User: The target is a DUF3800 domain-containing protein from Candidatus Zambryskibacteria: MICIDESGDSGDKGGRYFVIAAVESSNPKRLKNLVKHFCAQKKIKEIKGSLLEVPERQALLNSLNYADDYQVSYLILDKKHFQRKDILGQNVLFNYLASFVCEDIFRRATSEITLCFDNRTVRTTSKYSLPDYLKAKSIEWNVVHNINVHFPESHDHTGIQITDLIANTIYRSYKYNQPHFYKQISILKSIKFPYQQFGK

The starting binder is a nanobody: QVQLAETGGGLVQPGGARTLSCAASESSLIYDEMGWYRQAPGKPRELVAEINIYGLTRYGDSLKGRFTISRDNAANTVNLQMNNLAPEDTALYYCNALAAEGDSYRHYWGQGTQVTVSS

The two are predicted to dock like this:
């Protein structure tokens, strides 16, 4: 399972940071059961990271970390030091930043690659350009496996709900300088963009 | 038919500098990305640097700080400034371009220019 979601505002409004996170899991059935159990206990239809209280976020992260069967790669954009303000929120920027997160995933792949992006956080007008762009980059990277890109609705996809939790947790750690929950995430790779200007 | 013309290769002393240049022959295309890959004998091809049409850059993990990529969008030309060259930088350097053609993307590759760093 490979699910990708964003947190923060990609446009020129809102906060300083924008996050793209990918969650890989070798046991998507466990993650599905985790989400369904939590939602049943809380009597909610789906997990939304931005709506979680501190005890709920802790309980979900404890449950997620009960097994060593997932890893996270993410990119964080510092919009304060991003010089091309005119392309904030545009497809060309999103596709470019997403490719940073996807590169290592594609290069490690041993079989067909299936990516799931959250439909509600990825602009519908960019859906067709993102799959073609990522396929073109895979050729550039000499990836021999087929690339399939999907845009599921989050209420229908428990993997996207876990990825939303992760992306939001990363975003909040940077926005509020609160590393407590971030430190509990199994991070494989973090990418800070722009490179030399990030955080300054 | 797109051709990528690479220049600037050759023999360089350790610690030296060199600028590679690449121009795309077809002016009717929009080159979303242009960049450089390199391949040493017996090693896989690796990214050196790339720059998109908006000036956003990506560098190979081991190459940050020594190499600088720039482009001239009007001339469809990409330049790679290489500083403090070492023997491990010896490789065939390939120009690469990613063009947007309608709703799809197409890669173009140069034939490569040799950079040799010898003591």

Where do they meet?

Expert: Mostly along target helices, where aromatic Y96, F100 and Y133 lie among charged E103, K137 and E140. The nanobody uses all three CDR loops and part of its framework. Numbering is sequential along each chain, with no antibody scheme. All structures and binding effects here are computed predictions, not laboratory measurements.

User: What does N52M in CDR2 do in the first round?

Expert: Predicted affinity is essentially unchanged, so the starting design remains the parent sequence. Asparagine only grazes target Y96, whereas methionine rests against it, and binder W109 gains contact with target E140. The added packing brings no evident benefit.

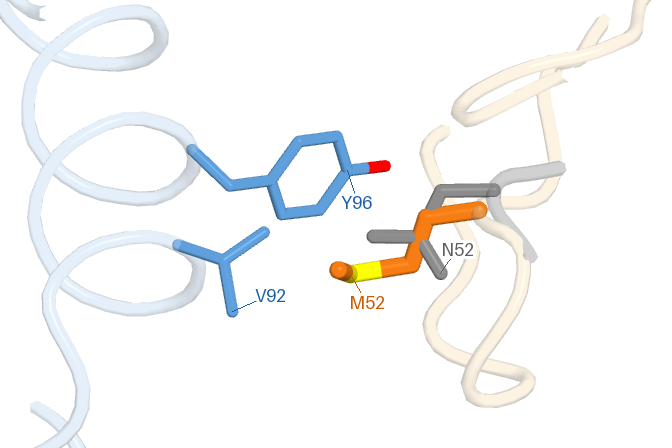
N52M beside target V92 and Y96, with the old side chain gray, the new one orange and target residues blue. These views use one predicted model apiece and draw its polar contacts as dashes; the text counts only contacts that most of the models share.

User: And L98F in CDR3?

Expert: It is far inferior by the score and is discarded. Leucine lies against target Y133, but with phenylalanine the nanobody cannot be placed reliably. The rigid ring may not fit that space.

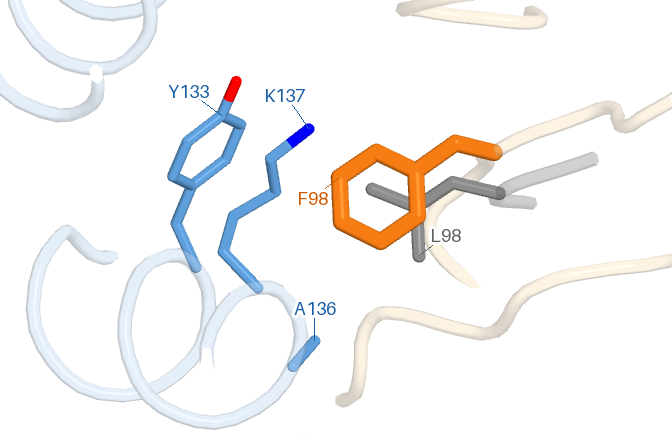
L98F with target Y133, A136 and K137.

User: What about D103Y, in the same loop?

Expert: Predicted affinity increases, and D103Y enters the parent sequence. Aspartate hardly reaches target D132, while tyrosine packs against target Y128. An aromatic contact probably serves better than an acid near another acid.

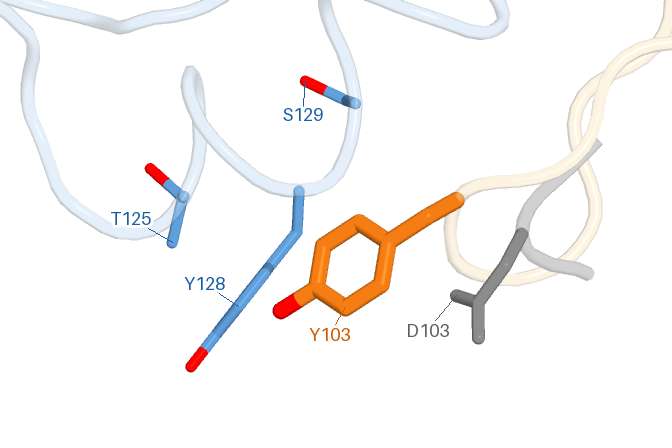
D103Y with target T125, Y128 and S129.

User: How does R58L in CDR2 fare?

Expert: Predicted affinity decreases sharply, so arginine stays. It hydrogen-bonds to target S99, lies against F100 and forms a salt bridge with E103. Leucine cannot supply those polar interactions, which may be why the nanobody adopts a different pose, with L58 against target K183.

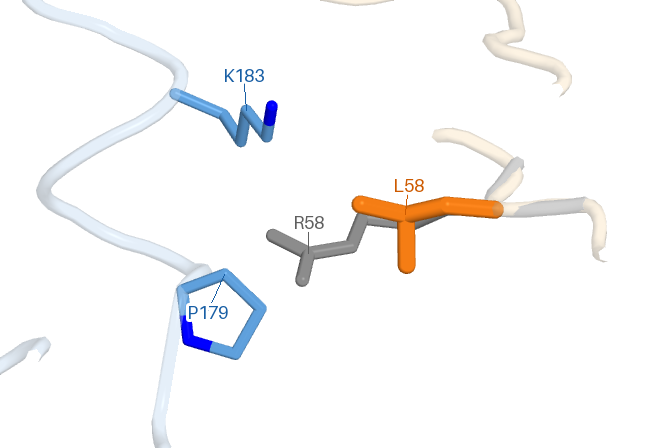
R58L with target P179 and K183, the old binder laid onto the new pose.

User: What happens with H107N in CDR3?

Expert: This variant is far superior by the score and becomes the parent sequence. Asparagine keeps histidine's hydrogen bond to the backbone of target A136 and its contact with E140, but no longer packs against A136. Binder N96 also comes against target E140. A smaller side chain may settle in more easily, though these modest changes hardly explain so large a gain.

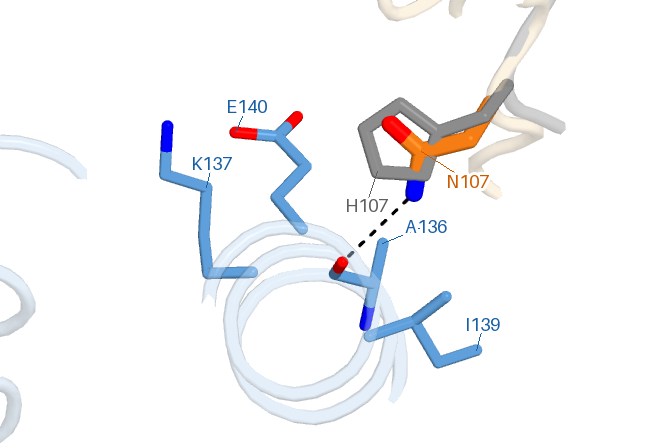
H107N with target A136, K137, I139 and E140.

User: And R58F in CDR2?

Expert: The score ranks it far inferior, and it is dropped. Phenylalanine keeps the contact with target F100 but loses the bonds to S99 and E103. Binder R45 also loses its hydrogen bond to target E140, and binder Y54 lets go of target R84. Packing alone apparently cannot replace arginine.

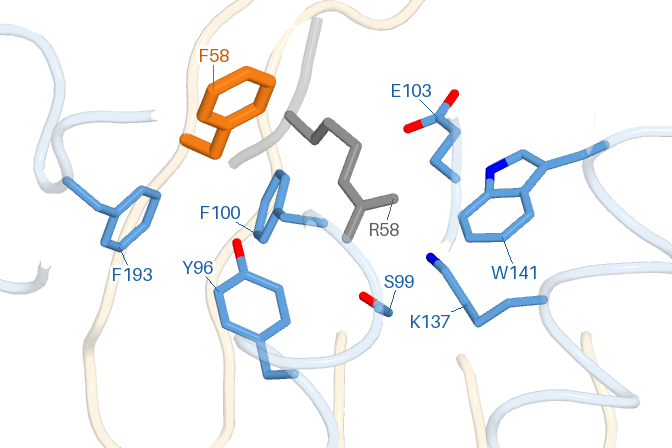
R58F with target S99, F100, E103 and their neighbors.

User: What does E50D/E101S/N107T do?

Expert: It increases predicted affinity, and all three mutations are carried forward. In CDR2, the shorter D50 keeps the salt bridge to target K137, adds a hydrogen bond to Y96 and no longer sits close to acidic E140. In CDR3, T107 hydrogen-bonds to target E140 instead of the A136 backbone, while binder position 101 has no lasting contact before or after. Binder Y37 gains a hydrogen bond to target W141, and binder T57 loses one to target Y96. Reduced repulsion is a plausible contributor, but no mutation can be credited alone.

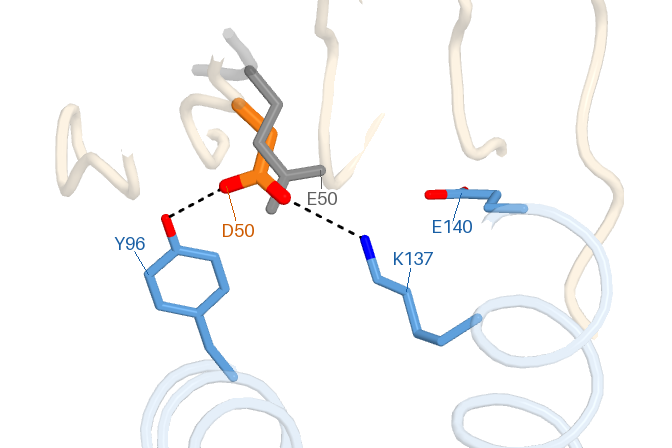
E50D with target Y96, K137 and E140.

User: How about E33Y/I53E/R58Y, across CDR1 and CDR2?

Expert: Predicted affinity decreases greatly, so the parent sequence stands. No dependable pose emerges. The mutations remove the salt bridges from binder E33 to target K137 and from binder R58 to target E103, whereas binder I53 has no steady contact to lose. The lost charges are likely suspects, but their effects cannot be separated.

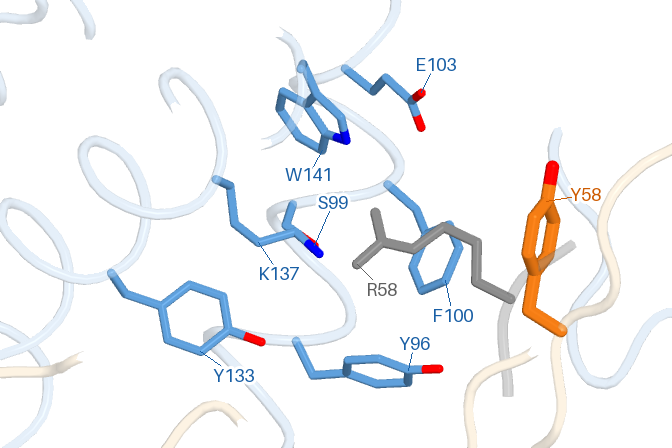
R58Y with target S99, F100, E103 and nearby residues.

User: What comes of D50Y in CDR2?

Expert: It is far inferior by the score, and aspartate is retained. Tyrosine leans on target Y96 but gives up the hydrogen bond to it and the salt bridge to K137. Framework residues Y37 and R45 of the binder also lose contacts. This spot seems to prefer a compact acid to a bulky ring.

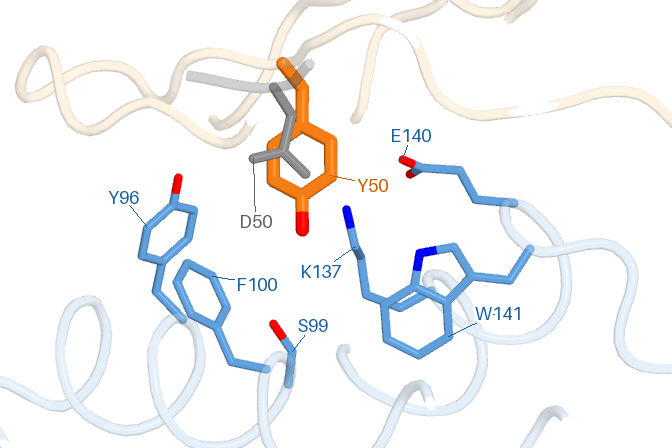
D50Y with target Y96, K137, E140 and W141.

User: And the round with D50E/Y105F/T107S?

Expert: Predicted affinity decreases, and none of these is kept. Binder E50 still pairs with target K137, but loses the Y96 hydrogen bond and again approaches E140. In CDR3, F105 keeps tyrosine's packing against target D132 and Y133 and adds S129, while S107 contacts target E140 much as threonine does. Hydrogen bonds from binder Y54 to target Q90 and binder S104 to target D132 disappear. Renewed repulsion would fit, though this round does not isolate it.

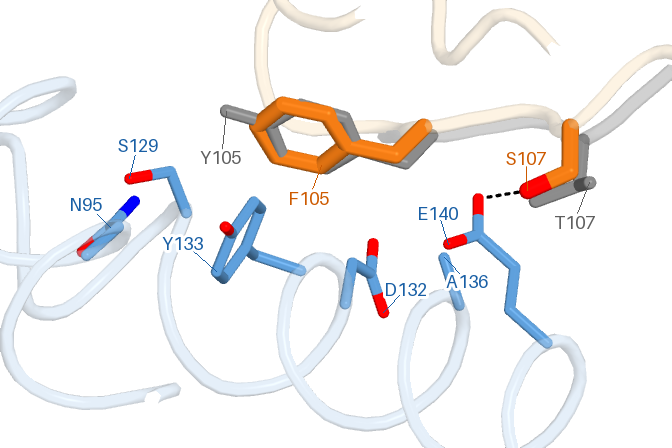
Y105F and T107S with target S129, D132, Y133 and E140.

User: What does L98G do in CDR3?

Expert: A large decrease in predicted affinity follows, so leucine stays. Glycine has no side chain to set against target Y133. Binder Y105 picks up target A136, but binder Y37, Y54 and R58 each lose an interaction, suggesting that leucine helps seat the wider interface.

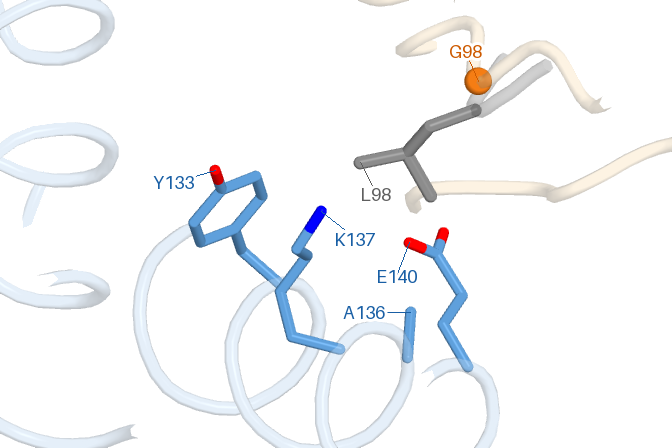
L98G with target Y133, A136, K137 and E140.

User: How does D50H/I53Y/Y105W, across CDR2 and CDR3, turn out?

Expert: By the score it is far inferior, and it is set aside. The nanobody has no trustworthy placement, so new contacts cannot be read. Losing the acid that pairs with target K137 may matter, as may extra bulk beside target D132 and Y133, but the cause is unresolved.

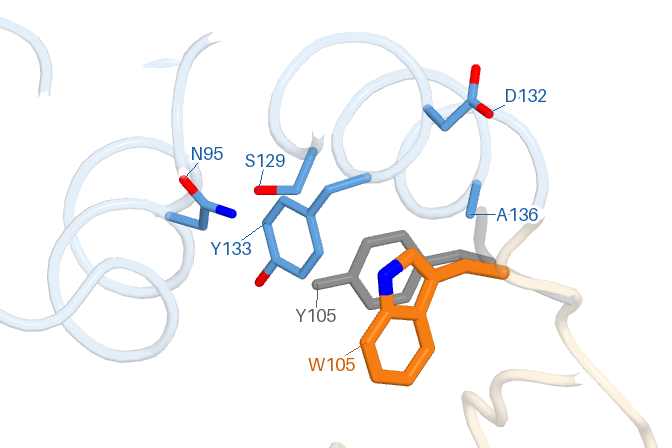
Y105W with target S129, D132 and Y133, the variant laid onto the earlier design's pose.

User: And Y54V in CDR2?

Expert: It scores about level with the parent sequence, which keeps tyrosine. Valine preserves the backbone hydrogen bond to target R84 and the packing against R84, I87 and V92. The hydrogen bond to target Q90 goes, while binder L56 gains contact with target I87. A smaller hydrophobic residue appears sufficient.

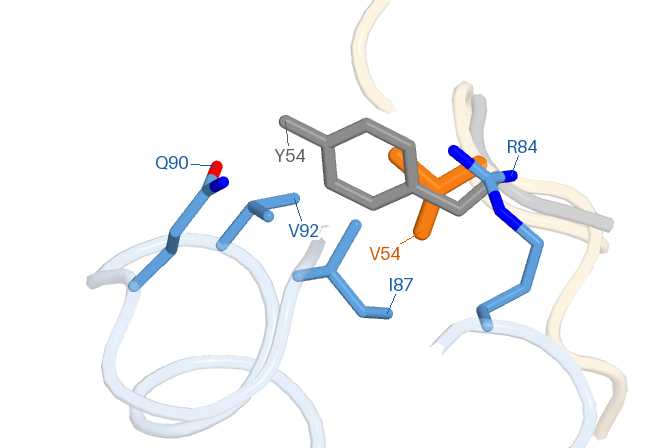
Y54V with target R84, I87, Q90 and V92.

User: What about E33A/N52T/T107S, one mutation in each loop?

Expert: Predicted affinity decreases steeply, and the set is rejected. The pose becomes uncertain. Alanine cannot reproduce binder E33's bonds to target Y133 and K137, which may be the main cost, but the changes beside target Y96 and E140 could also contribute.

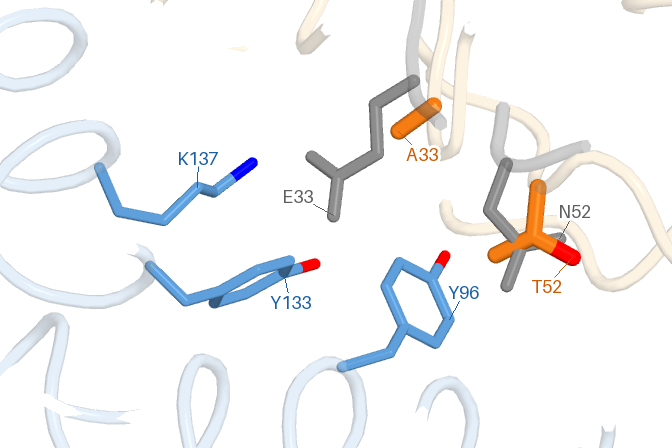
E33A and N52T with target Y96, Y133 and K137.

User: How does L98K in CDR3 compare?

Expert: It is inferior by the score and is not adopted. Lysine maintains contact with target Y133, adds A136 and even forms a salt bridge with E140. The contacts do not explain the loss; perhaps stripping water from the charged group costs more than the pairing returns.

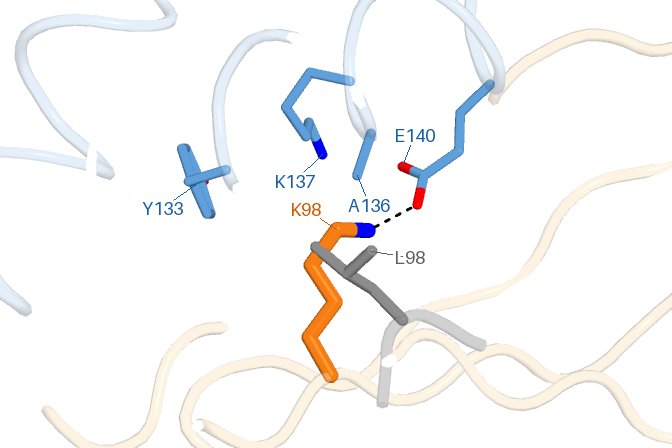
L98K with target Y133, A136, K137 and E140.

User: And E33D in CDR1?

Expert: Predicted affinity holds about steady, so glutamate remains. Aspartate preserves the packing against target Y96 and Y133, the hydrogen bond to Y133 and the salt bridge to K137. It also avoids the nearby charge of target E140, without clear benefit.

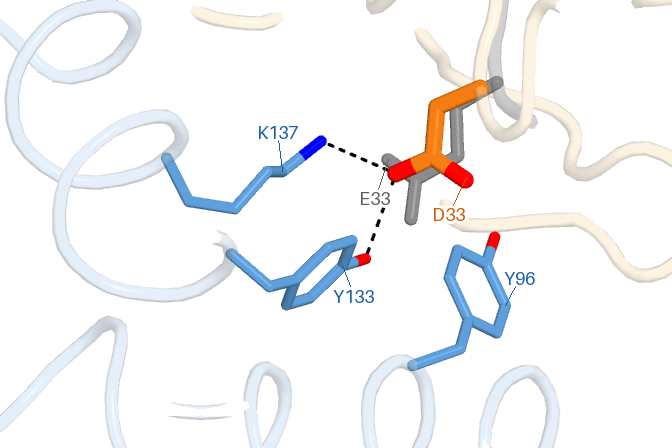
E33D with target Y96, Y133 and K137.

User: Which design is best overall?

Expert: The one carrying E50D/E101S/D103Y/H107T relative to the start. It is far superior to the starting design by the score, and its interface is predicted with confidence.

Its sequence is: QVQLAETGGGLVQPGGARTLSCAASESSLIYDEMGWYRQAPGKPRELVADINIYGLTRYGDSLKGRFTISRDNAANTVNLQMNNLAPEDTALYYCNALAASGYSYRTYWGQGTQVTVSS

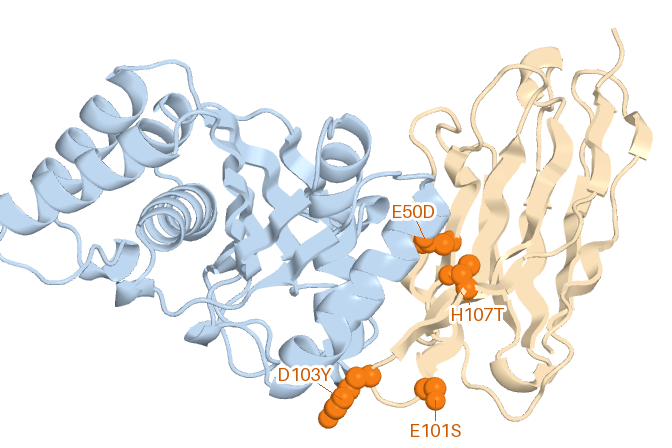
The whole final complex, with the target pale blue, the binder pale orange and side chains that differ from the start as orange spheres.

User: What does this target want from a binder?

Expert: The predictions favor matched charges around well-fitted packing. At binder position 58 they favor arginine, which reaches target S99, F100 and E103. At 98 they favor leucine against target Y133, ahead of phenylalanine, glycine and lysine. Target K137 is best met by acids at binder positions 33 and 50. Either length serves at 33, while aspartate looks preferable at 50, although its comparison with glutamate comes only from combined mutations.

In CDR3, the predictions also favor tyrosine at 103 against target Y128, and a compact polar residue such as asparagine or threonine at 107 beside target E140. Framework Y37 and R45 of the binder contact that same edge, though neither is varied. Binder position 54 accepts valine as well as tyrosine, and 52 tolerates methionine.

The changes to avoid, on these predictions, are trading the salt bridges at binder positions 50 and 58 for hydrophobic packing, and putting a ring, a gap or a positive charge at 98. An added contact alone is no assurance of higher predicted affinity.